Client: What chemical problem does this site on Sigma-24, from Bacteroidota, pose?

Consultant: Its largely helical surface mixes greasy and aromatic side chains with charges of both signs, so a binder must cover the former while accommodating the latter. All structures and effects discussed here come from computation rather than experiment.

Client: The target sequence is: MGEKEFLHLINAHQGTIFHLLGLYVPDPADKDDLKQEIILQAWKSKDKFRQESSFNTWLYKLSLYTILTSKRKQGKIQQVNLEAAESLPAIEKPEQRQVDLLYACIAGLDDVNKTIITMHLDGFSNAEIAAFLGVSVNNLGVKLHRIKEKITTHLKASNHGDR

The starting design, an 87-residue minibinder, is: DDDDDDVDEEIELLVEDFKDSLKLMFKYMKRRAEFFVDVLGGDDDDDDDGEERRARAILALFKRFREEYRESAREVVEEIERIKEEQ

A model of the two together, with the target as the first chain:
């Protein structure tokens, strides 16, 4: 793959990179650094893209792996206090508060469960998620159900917070 | 002439790439909107309330992701300007 073709593929798929950085990396300066690292890793690995999957799928996995590896090396803890998210200012519209709480709930999951729900919502099968994480597919359906139940409980409790 | 045609083609490709990138971002956002509606309502997906709820969820999600959309657009504008200045 030549430089010109690579740059156009990256440009057409930057939406995937922005999406994943927005979910995993709250600090804007860290986002910029990791975006540059993702593009560098994609460039270094471009000849390993065998067209056995779409470029978006390849880039998605590479980007997510790069983000998760970087966070482990830096020892950064990716936890959001769910109770703090529930105390968001009341001046925002109810729909916006609940969307913000949804994202806080997902951000507060440990890395394995966070990746399970993230990849599920982005259209990956349980087998694909299990292969990416290096875990058994047998329990992914159960874990996914439990993650959805946890999120549902938090969102519904927030709706009744004035009680 | 050929130089102007090359610049126009480069900018056109960049704009097409940006459109494809936005489609990806919208796809991810739309799936979250569907999940959000599912989690809060879940009872009646085919009625007008379900579609209105999905539309409001999309709006709220767009506002949450607005900075990512703005930053993506800014990078494309800066690249177009760089291409024009190099000519």
């Amino acid at each position: 793959m030549g430089e010109k073709e690579f740059l156009h593929l990256i440009n057409a798929h930057q939406g995937t990179i922005f999406h994943l950085l927005g979910l995993y990396v709250p600090d804007p300066a860290d986002k910029d650094d990791l975006k540059q690292e993702i593009i560098l890793q994609a460039w270094k690995s471009k000849d390993k893209f065998r067209q056995e999957s779409s470029f978006n799928t390849w880039l998605y996995k590479l980007s997510l792996y790069t983000i998760l590896t970087s966070k482990r090396k830096q020892g950064k803890i990716q936890q959001v206090n769910l109770e703090a998210a529930e105390s968001l200012p009341a001046i925002e519209k109810p729909e916006q508060r609940q969307v913000d709480l949804l994202y806080a709930c997902i951000a507060g999951l440990d890395d394995v469960n966070k990746t399970i729900i993230t990849m599920h919502l982005d259209g990956f099968s349980n087998a694909e998620i299990a292969a990416f994480l290096g875990v058994s597919v047998n329990n992914l359906g159960v874990k996914l159900h439990r993650i959805k139940e946890k999120i549902t409980t938090h969102l519904k409790a927030s709706n009744h917070g004035d009680r | 002439d050929d130089d102007d045609d090359d610049v126009d083609e480069e900018i056109e490709l960049l704009v097409e790439d940006f459109k494809d990138s936005l489609k990806l971002m919208f796809k991810y956002m739309k799936r979250r909107a569907e999940f959000f509606v599912d989690v809060l309502g879940g009872d009646d997906d085919d009625d007008d309330d379900g579609e209105e709820r999905r539309a409001r969820a999309i709006l709220a999600l767009f506002k949450r992701f607005r900075e990512e959309y703005r930053e993506s657009a800014r990078e494309v504008v800066e690249e177009i300007e760089r291409i024009k200045e190099e000519q």

The first round puts asparagine in place of the binder's Asp20.

Consultant: Asp20 rests against the target's Ala12. The substitution is predicted to be tolerated, without gain, so the starting design remains the parent. Asparagine only grazes Ala12, and the charge seems dispensable.

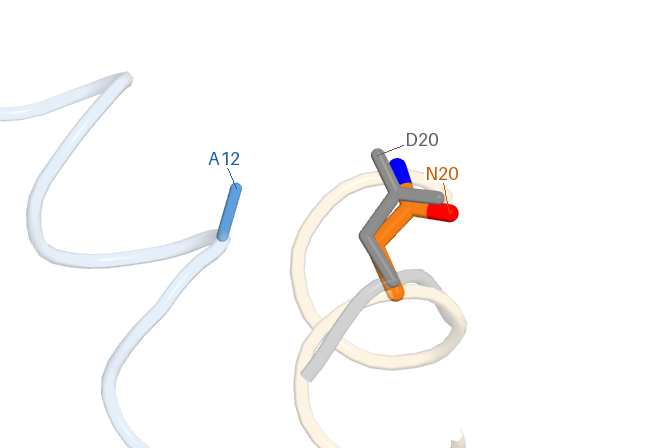
Asparagine in place of Asp20 near the target's Ala12, with the old side chain gray, the new one orange and target residues blue. Dashes in these pictures mark polar contacts in a single prediction; the text counts only contacts that most of the models share.

Client: What about leucine in place of Val39, histidine in place of Arg64 and arginine in place of Phe65?

Consultant: On the target, Val39 touches Thr152 and Leu155, Arg64 forms a salt bridge with Asp100, and both Arg64 and Phe65 contact Tyr103. The trio is predicted to be advantageous and becomes the parent. His64 hydrogen-bonds to Asp100 and lies against Val99 and Tyr103, while Leu39 makes only glancing contacts. Arg65 keeps Tyr103, reaches Leu23 and hydrogen-bonds to the side chain and backbone of His19. Those bonds may help, but no substitution is tested alone.

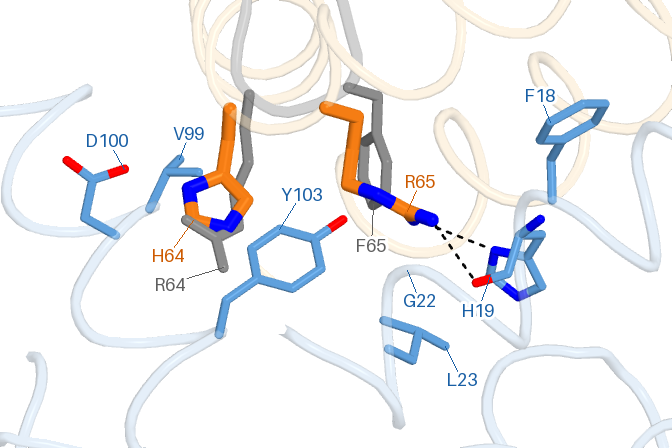
Histidine in place of Arg64 and arginine in place of Phe65, with the target's His19, Leu23, Asp100 and Tyr103.

Client: And aspartate in place of Glu71?

Consultant: Glu71 touches the target's Phe18 and sits near its like-charged Asp32. Shortening it is predicted to be tolerated, and the parent stands. Aspartate keeps Phe18 and avoids Asp32, suggesting that repulsion costs little.

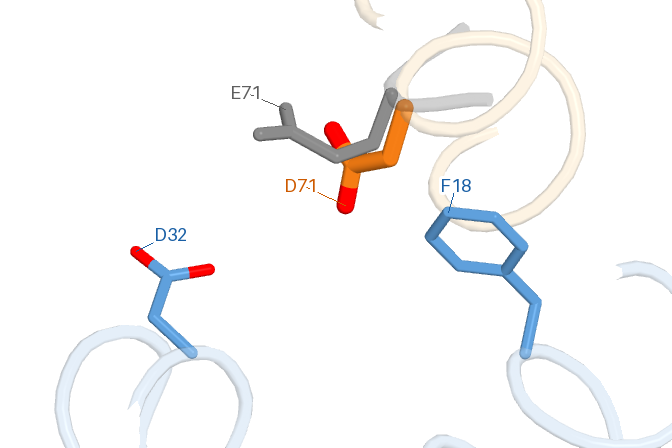
Aspartate in place of Glu71, with the target's Phe18 and Asp32.

Client: Glutamine in place of Leu13?

Consultant: Leu13 has no steady target contact in the parent. The predicted effect is neutral. Glutamine just brushes the target's His8, probably too peripheral a contact to matter.

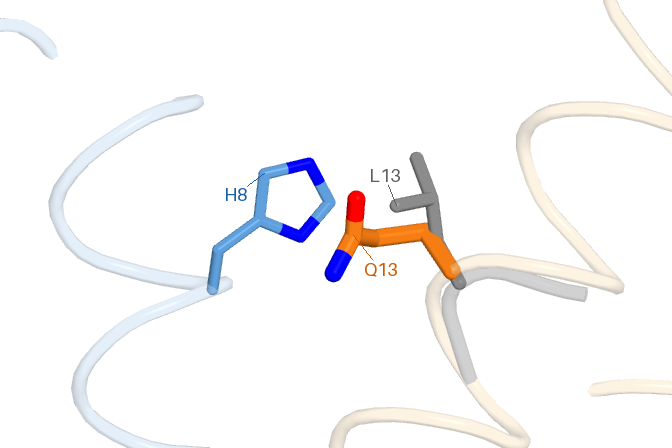
Glutamine in place of Leu13, near the target's His8.

Client: Suppose serine goes in place of Asp20, glutamate in place of Leu24 and valine in place of Leu39?

Consultant: Asp20 meets the target's Ala12, Leu24 its His13 and Asn56, and Leu39 skims the area around Thr152. This set is predicted to be damaging and is dropped. Ser20 hydrogen-bonds to Ala12 and Val39 regains its original contacts. Glu24 bonds to His13 and Thr16 but leaves Asn56. Taking a charge out of water may cost more than those bonds repay.

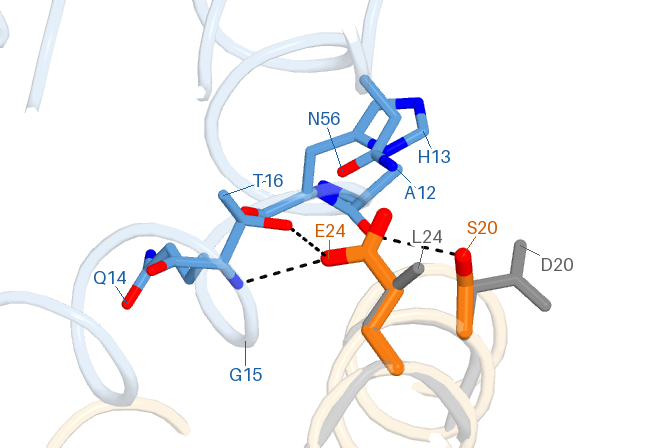
Glutamate in place of Leu24 and serine in place of Asp20, with the target's Ala12, His13, Thr16 and Asn56.

Client: How about glutamate in place of Phe35, proline in place of Leu40 and histidine in place of Ala60?

Consultant: Phe35 covers the target's Leu102, Leu121 and Lys148, Leu40 its Gln98 and Leu155, and Ala60 its Glu95, Gln96 and Val99. The combination is predicted to be severely damaging. No reliable binding arrangement emerges. A charge among leucines, a helix-breaking proline and crowding at position 60 are all plausible causes.

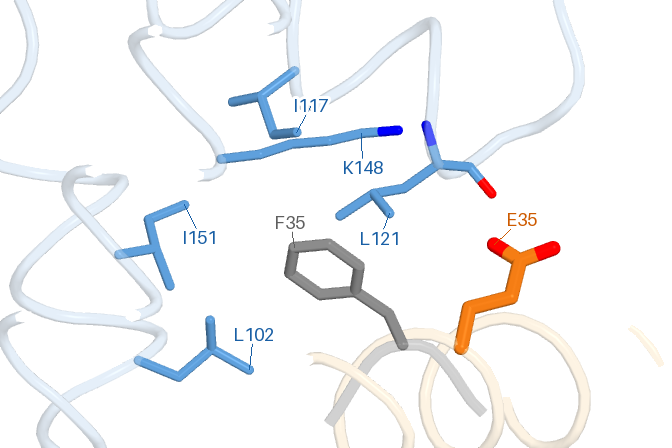
Glutamate in place of Phe35, laid onto the earlier design's pose, with the target's Leu102, Leu121 and Lys148.

Client: Methionine in place of Asp20, glutamine in place of Ser21 and asparagine in place of His64?

Consultant: Asp20 touches the target's Ala12, Ser21 hydrogen-bonds to the backbone at Ala12 and Gly15, and His64 bonds to Asp100. Heavy damage is predicted. Met20 keeps Ala12, but Gln21 and Asn64 lose those hydrogen bonds, and the binder's Arg65 lets go of His19. Glutamine may be too long for so close an approach.

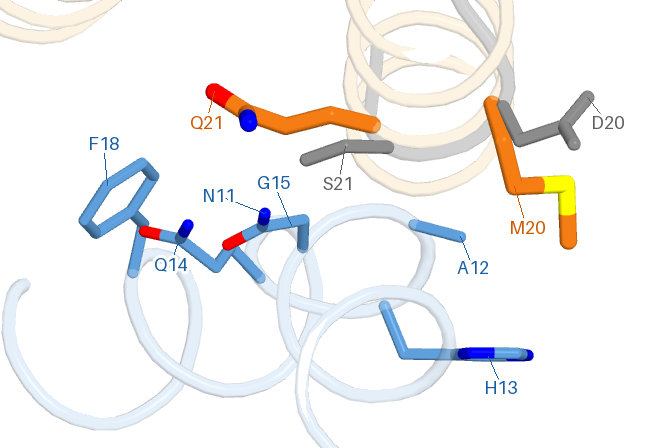
Glutamine in place of Ser21 and methionine in place of Asp20, with the target's Ala12, Gln14, Gly15 and Phe18.

Client: Asparagine in place of Arg32, leucine in place of Phe36 and glutamine in place of Glu71?

Consultant: Arg32 pairs with the target's Asp122 and touches Tyr103 and Leu121. Phe36 covers Gln98, Val99 and Leu102, and Glu71 meets Phe18. Together these are predicted to be damaging. Leu36 and Gln71 keep those packing partners, whereas Asn32 has only a hydrogen bond to Tyr103, making its short reach a suspect.

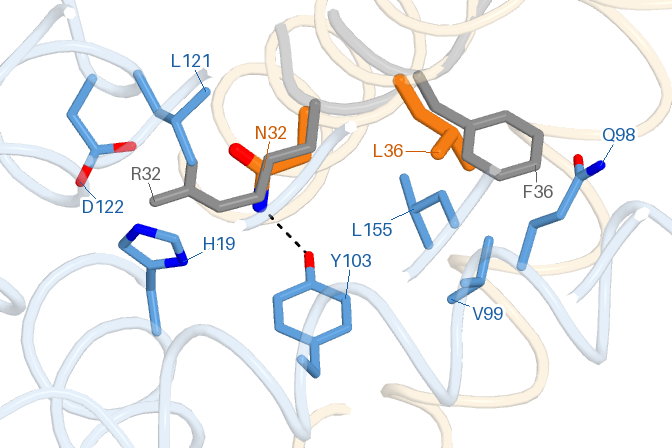
Asparagine in place of Arg32 and leucine in place of Phe36, with the target's Val99, Tyr103, Leu121 and Asp122.

Client: Valine in place of Leu40?

Consultant: Leu40 contacts the target's Gln98 and Leu155. Valine is predicted to be tolerated but is not adopted. It retains only Leu155, so the Gln98 contact looks expendable.

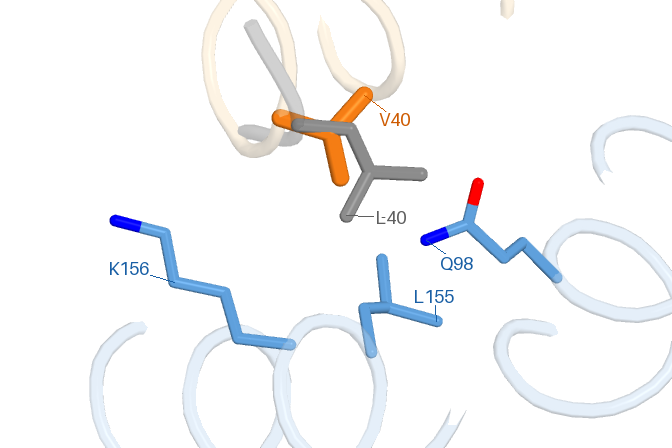
Valine in place of Leu40, with the target's Gln98 and Leu155.

Client: Lysine in place of Glu75?

Consultant: Glu75 forms a salt bridge with the target's Lys35, touches Phe18 and lies near Asp32. Reversing the charge is predicted to be damaging. Lysine pairs with Asp32 but now faces Lys35, apparently the more important partner.

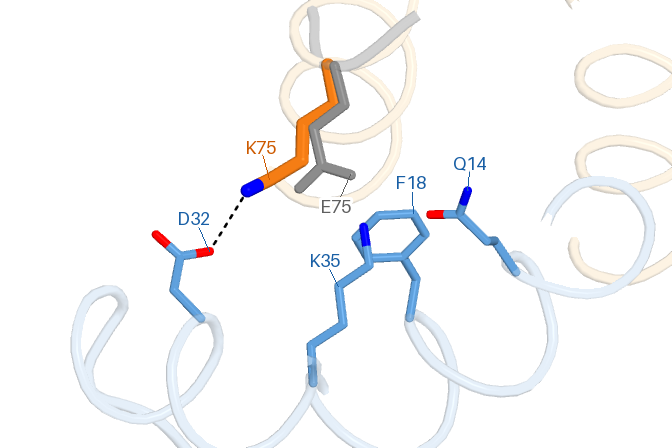
Lysine in place of Glu75, with the target's Phe18, Asp32 and Lys35.

Client: Glutamine in place of Arg31?

Consultant: Arg31 leans on the target's Asp122. No real change is predicted, and the parent stays. Glutamine makes the same contact, so a positive charge seems unnecessary.

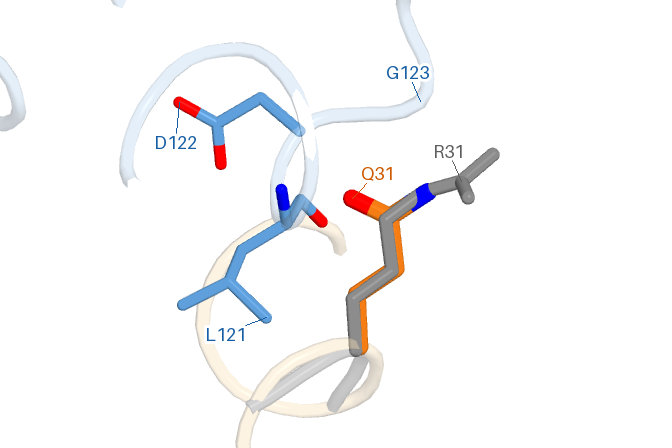
Glutamine in place of Arg31, with the target's Leu121 and Asp122.

Client: Glutamate in place of Met25, proline in place of Lys27 and tyrosine in place of Phe36?

Consultant: Met25 lies on the target's Gly15 and Phe18, Lys27 grazes Asn56, and Phe36 covers Gln98, Val99 and Leu102. The round is predicted to be very damaging. The complex cannot be modelled with confidence. Proline may disrupt the binder's first helix, or the new polar groups may suit their greasy surroundings poorly.

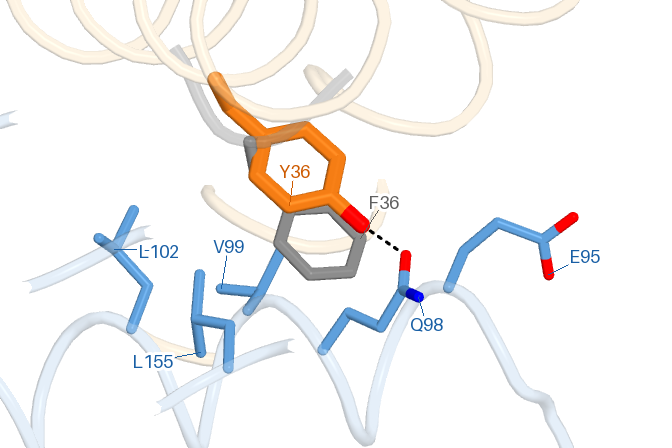
Tyrosine in place of Phe36, with the target's Gln98, Val99 and Leu102.

Client: Tryptophan in place of Arg32?

Consultant: Arg32 has its salt bridge to the target's Asp122 and contacts with Tyr103 and Leu121. The substitution is predicted to be advantageous, giving a new parent. Tryptophan keeps all three partners, now hydrogen-bonding to Asp122, and adds His19, Leu23, Ile106 and Thr118. Its broad ring probably fills a largely nonpolar pocket while its NH satisfies the carboxylate.

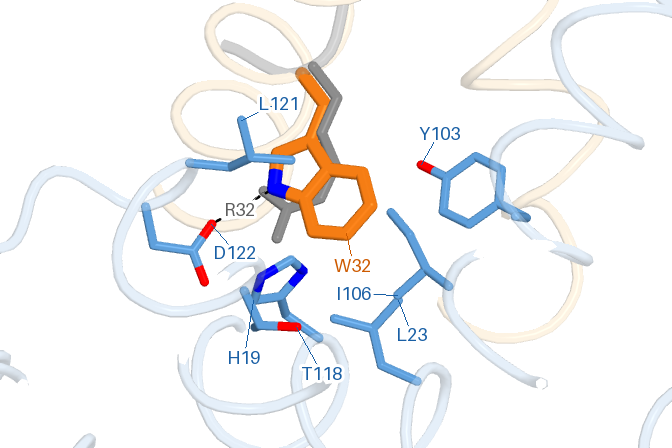
Tryptophan in place of Arg32, with the target's His19, Leu23, Tyr103, Ile106, Thr118, Leu121 and Asp122.

Client: Glutamate in place of Asp20, with phenylalanine in place of both Leu24 and Arg65?

Consultant: Asp20 touches the target's Ala12 and Leu24 its His13 and Asn56, while Arg65 bonds to His19 and contacts Leu23 and Tyr103. These are predicted to be strongly damaging. Glu20 and Phe24 keep the same neighbours, but Phe65 merely rests on His19. The lost hydrogen bonds may contribute, as may the bulk at position 24.

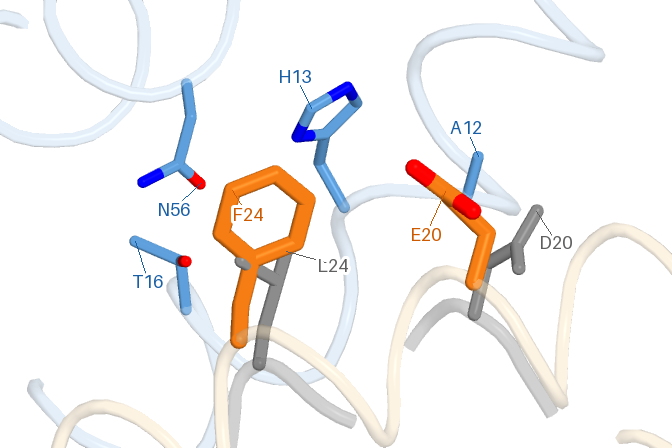
Phenylalanine in place of Leu24 and glutamate in place of Asp20, with the target's Ala12, His13 and Asn56.

Client: Aspartate in place of Glu68, glutamine in place of Glu79 and alanine in place of Glu85?

Consultant: Glu68 pairs with the target's Lys31 and touches Phe18 and Gly22, while the other two lack steady contacts. The set is predicted to be tolerated, leaving the parent in place. Asp68 keeps only the salt bridge, perhaps the part that matters. Gln79 hydrogen-bonds to the target's Asn11, and Ala85 stays clear.

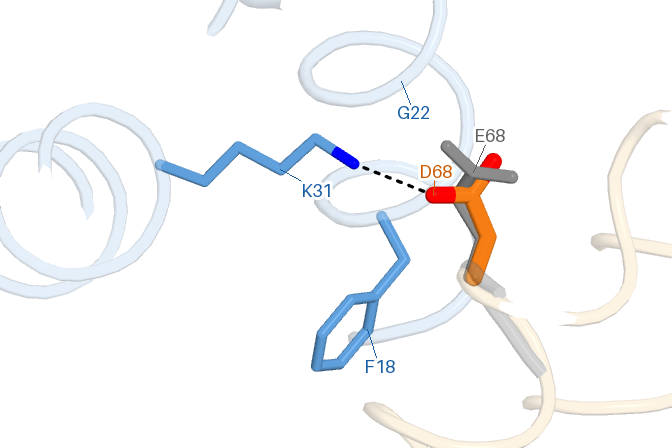
Aspartate in place of Glu68, with the target's Phe18, Gly22 and Lys31.

Client: Glycine in place of Ser21, glutamate in place of Leu24 and leucine in place of Met25?

Consultant: Ser21 bonds to the target's Ala12 and Gly15, Leu24 touches His13 and Asn56, and Met25 covers Gly15 and Phe18. The predicted damage is large. Gly21 and Leu25 both lose Gly15, Glu24 again trades Asn56 for bonds to His13 and Thr16, and the binder's Tyr28 loses its bond to Asn56. The close fit here probably suffers, and glycine may also loosen the helix.

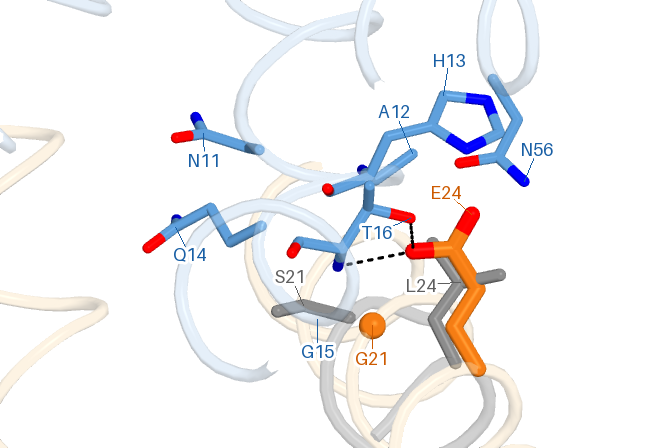
Glutamate in place of Leu24 and glycine in place of Ser21, with the target's Ala12, His13, Gly15, Thr16 and Asn56.

Client: Leucine in place of Ser72?

Consultant: Ser72 touches the target's Phe18. Leucine is predicted to be tolerated, with no advantage. It meets the same ring, and the binder's Ser21 gains hydrogen bonds; the contacts do not explain why nothing improves.

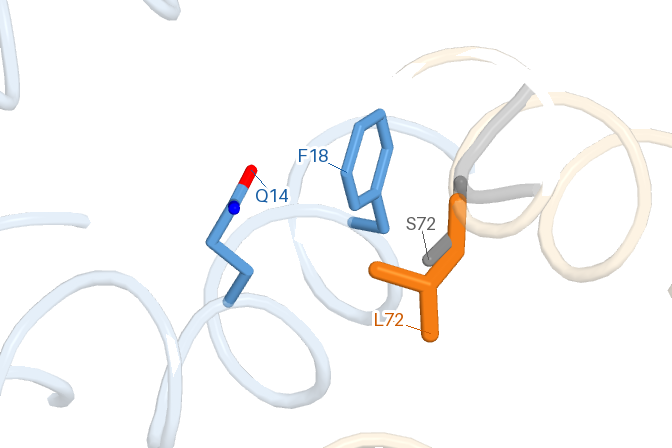
Leucine in place of Ser72, with the target's Gln14 and Phe18.

Client: Arginine in place of Lys63?

Consultant: Lys63 contacts the target's Gln96. The exchange is predicted to make little difference and is not kept. Arginine preserves the charge and that contact, and its approach to the target's Lys93 seems to cost little.

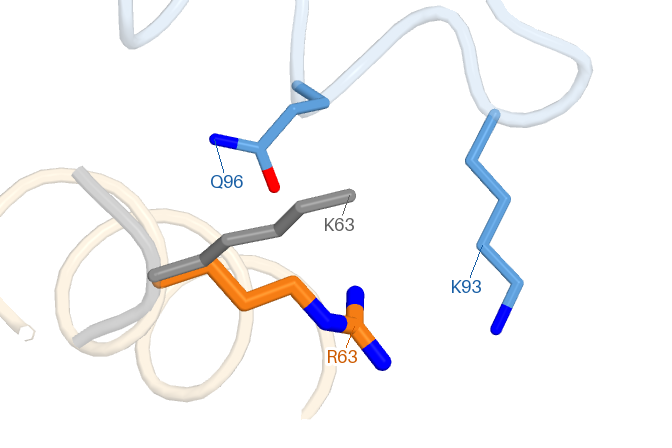
Arginine in place of Lys63, with the target's Lys93 and Gln96.

Client: Which design comes out best?

Consultant: The parent carrying Trp32, Leu39, His64 and Arg65, whose interface is confidently modelled and predicted to improve on the start. Its sequence is: DDDDDDVDEEIELLVEDFKDSLKLMFKYMKRWAEFFVDLLGGDDDDDDDGEERRARAILALFKHRREEYRESAREVVEEIERIKEEQ

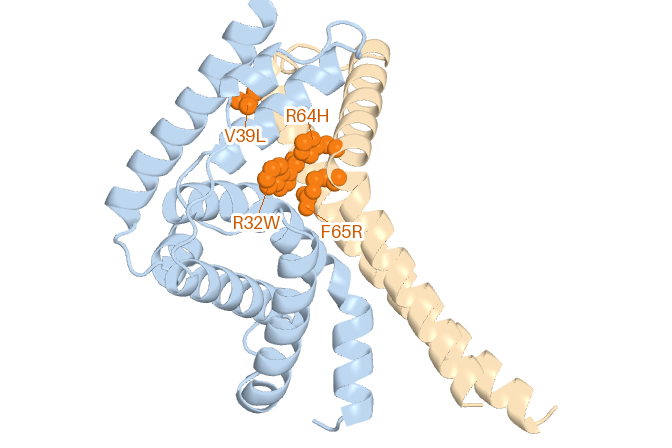
The final complex, with the target pale blue, the binder pale orange and side chains that differ from the start as orange spheres.

Client: So what does this target want from a binder?

Consultant: The predictions most clearly favor tryptophan at binder position 32, packing among nonpolar groups while bonding to the target's Asp122, and an acid at 75 facing the target's Lys35.

Combined substitutions give less certain support for the binder's hydrogen-bonding His64 and Arg65, small polar Ser21, and nonpolar Leu24, Met25, Phe35 and Phe36. Its Tyr28, never varied, bonds to the target's Thr16 and Asn56. Binder positions 13, 20, 31, 40, 63, 68, 71 and 72 each accept an alternative.

The predictions argue against lysine at 75 and, more tentatively, against prolines in the first helix, charges on nonpolar patches and a short side chain at 32.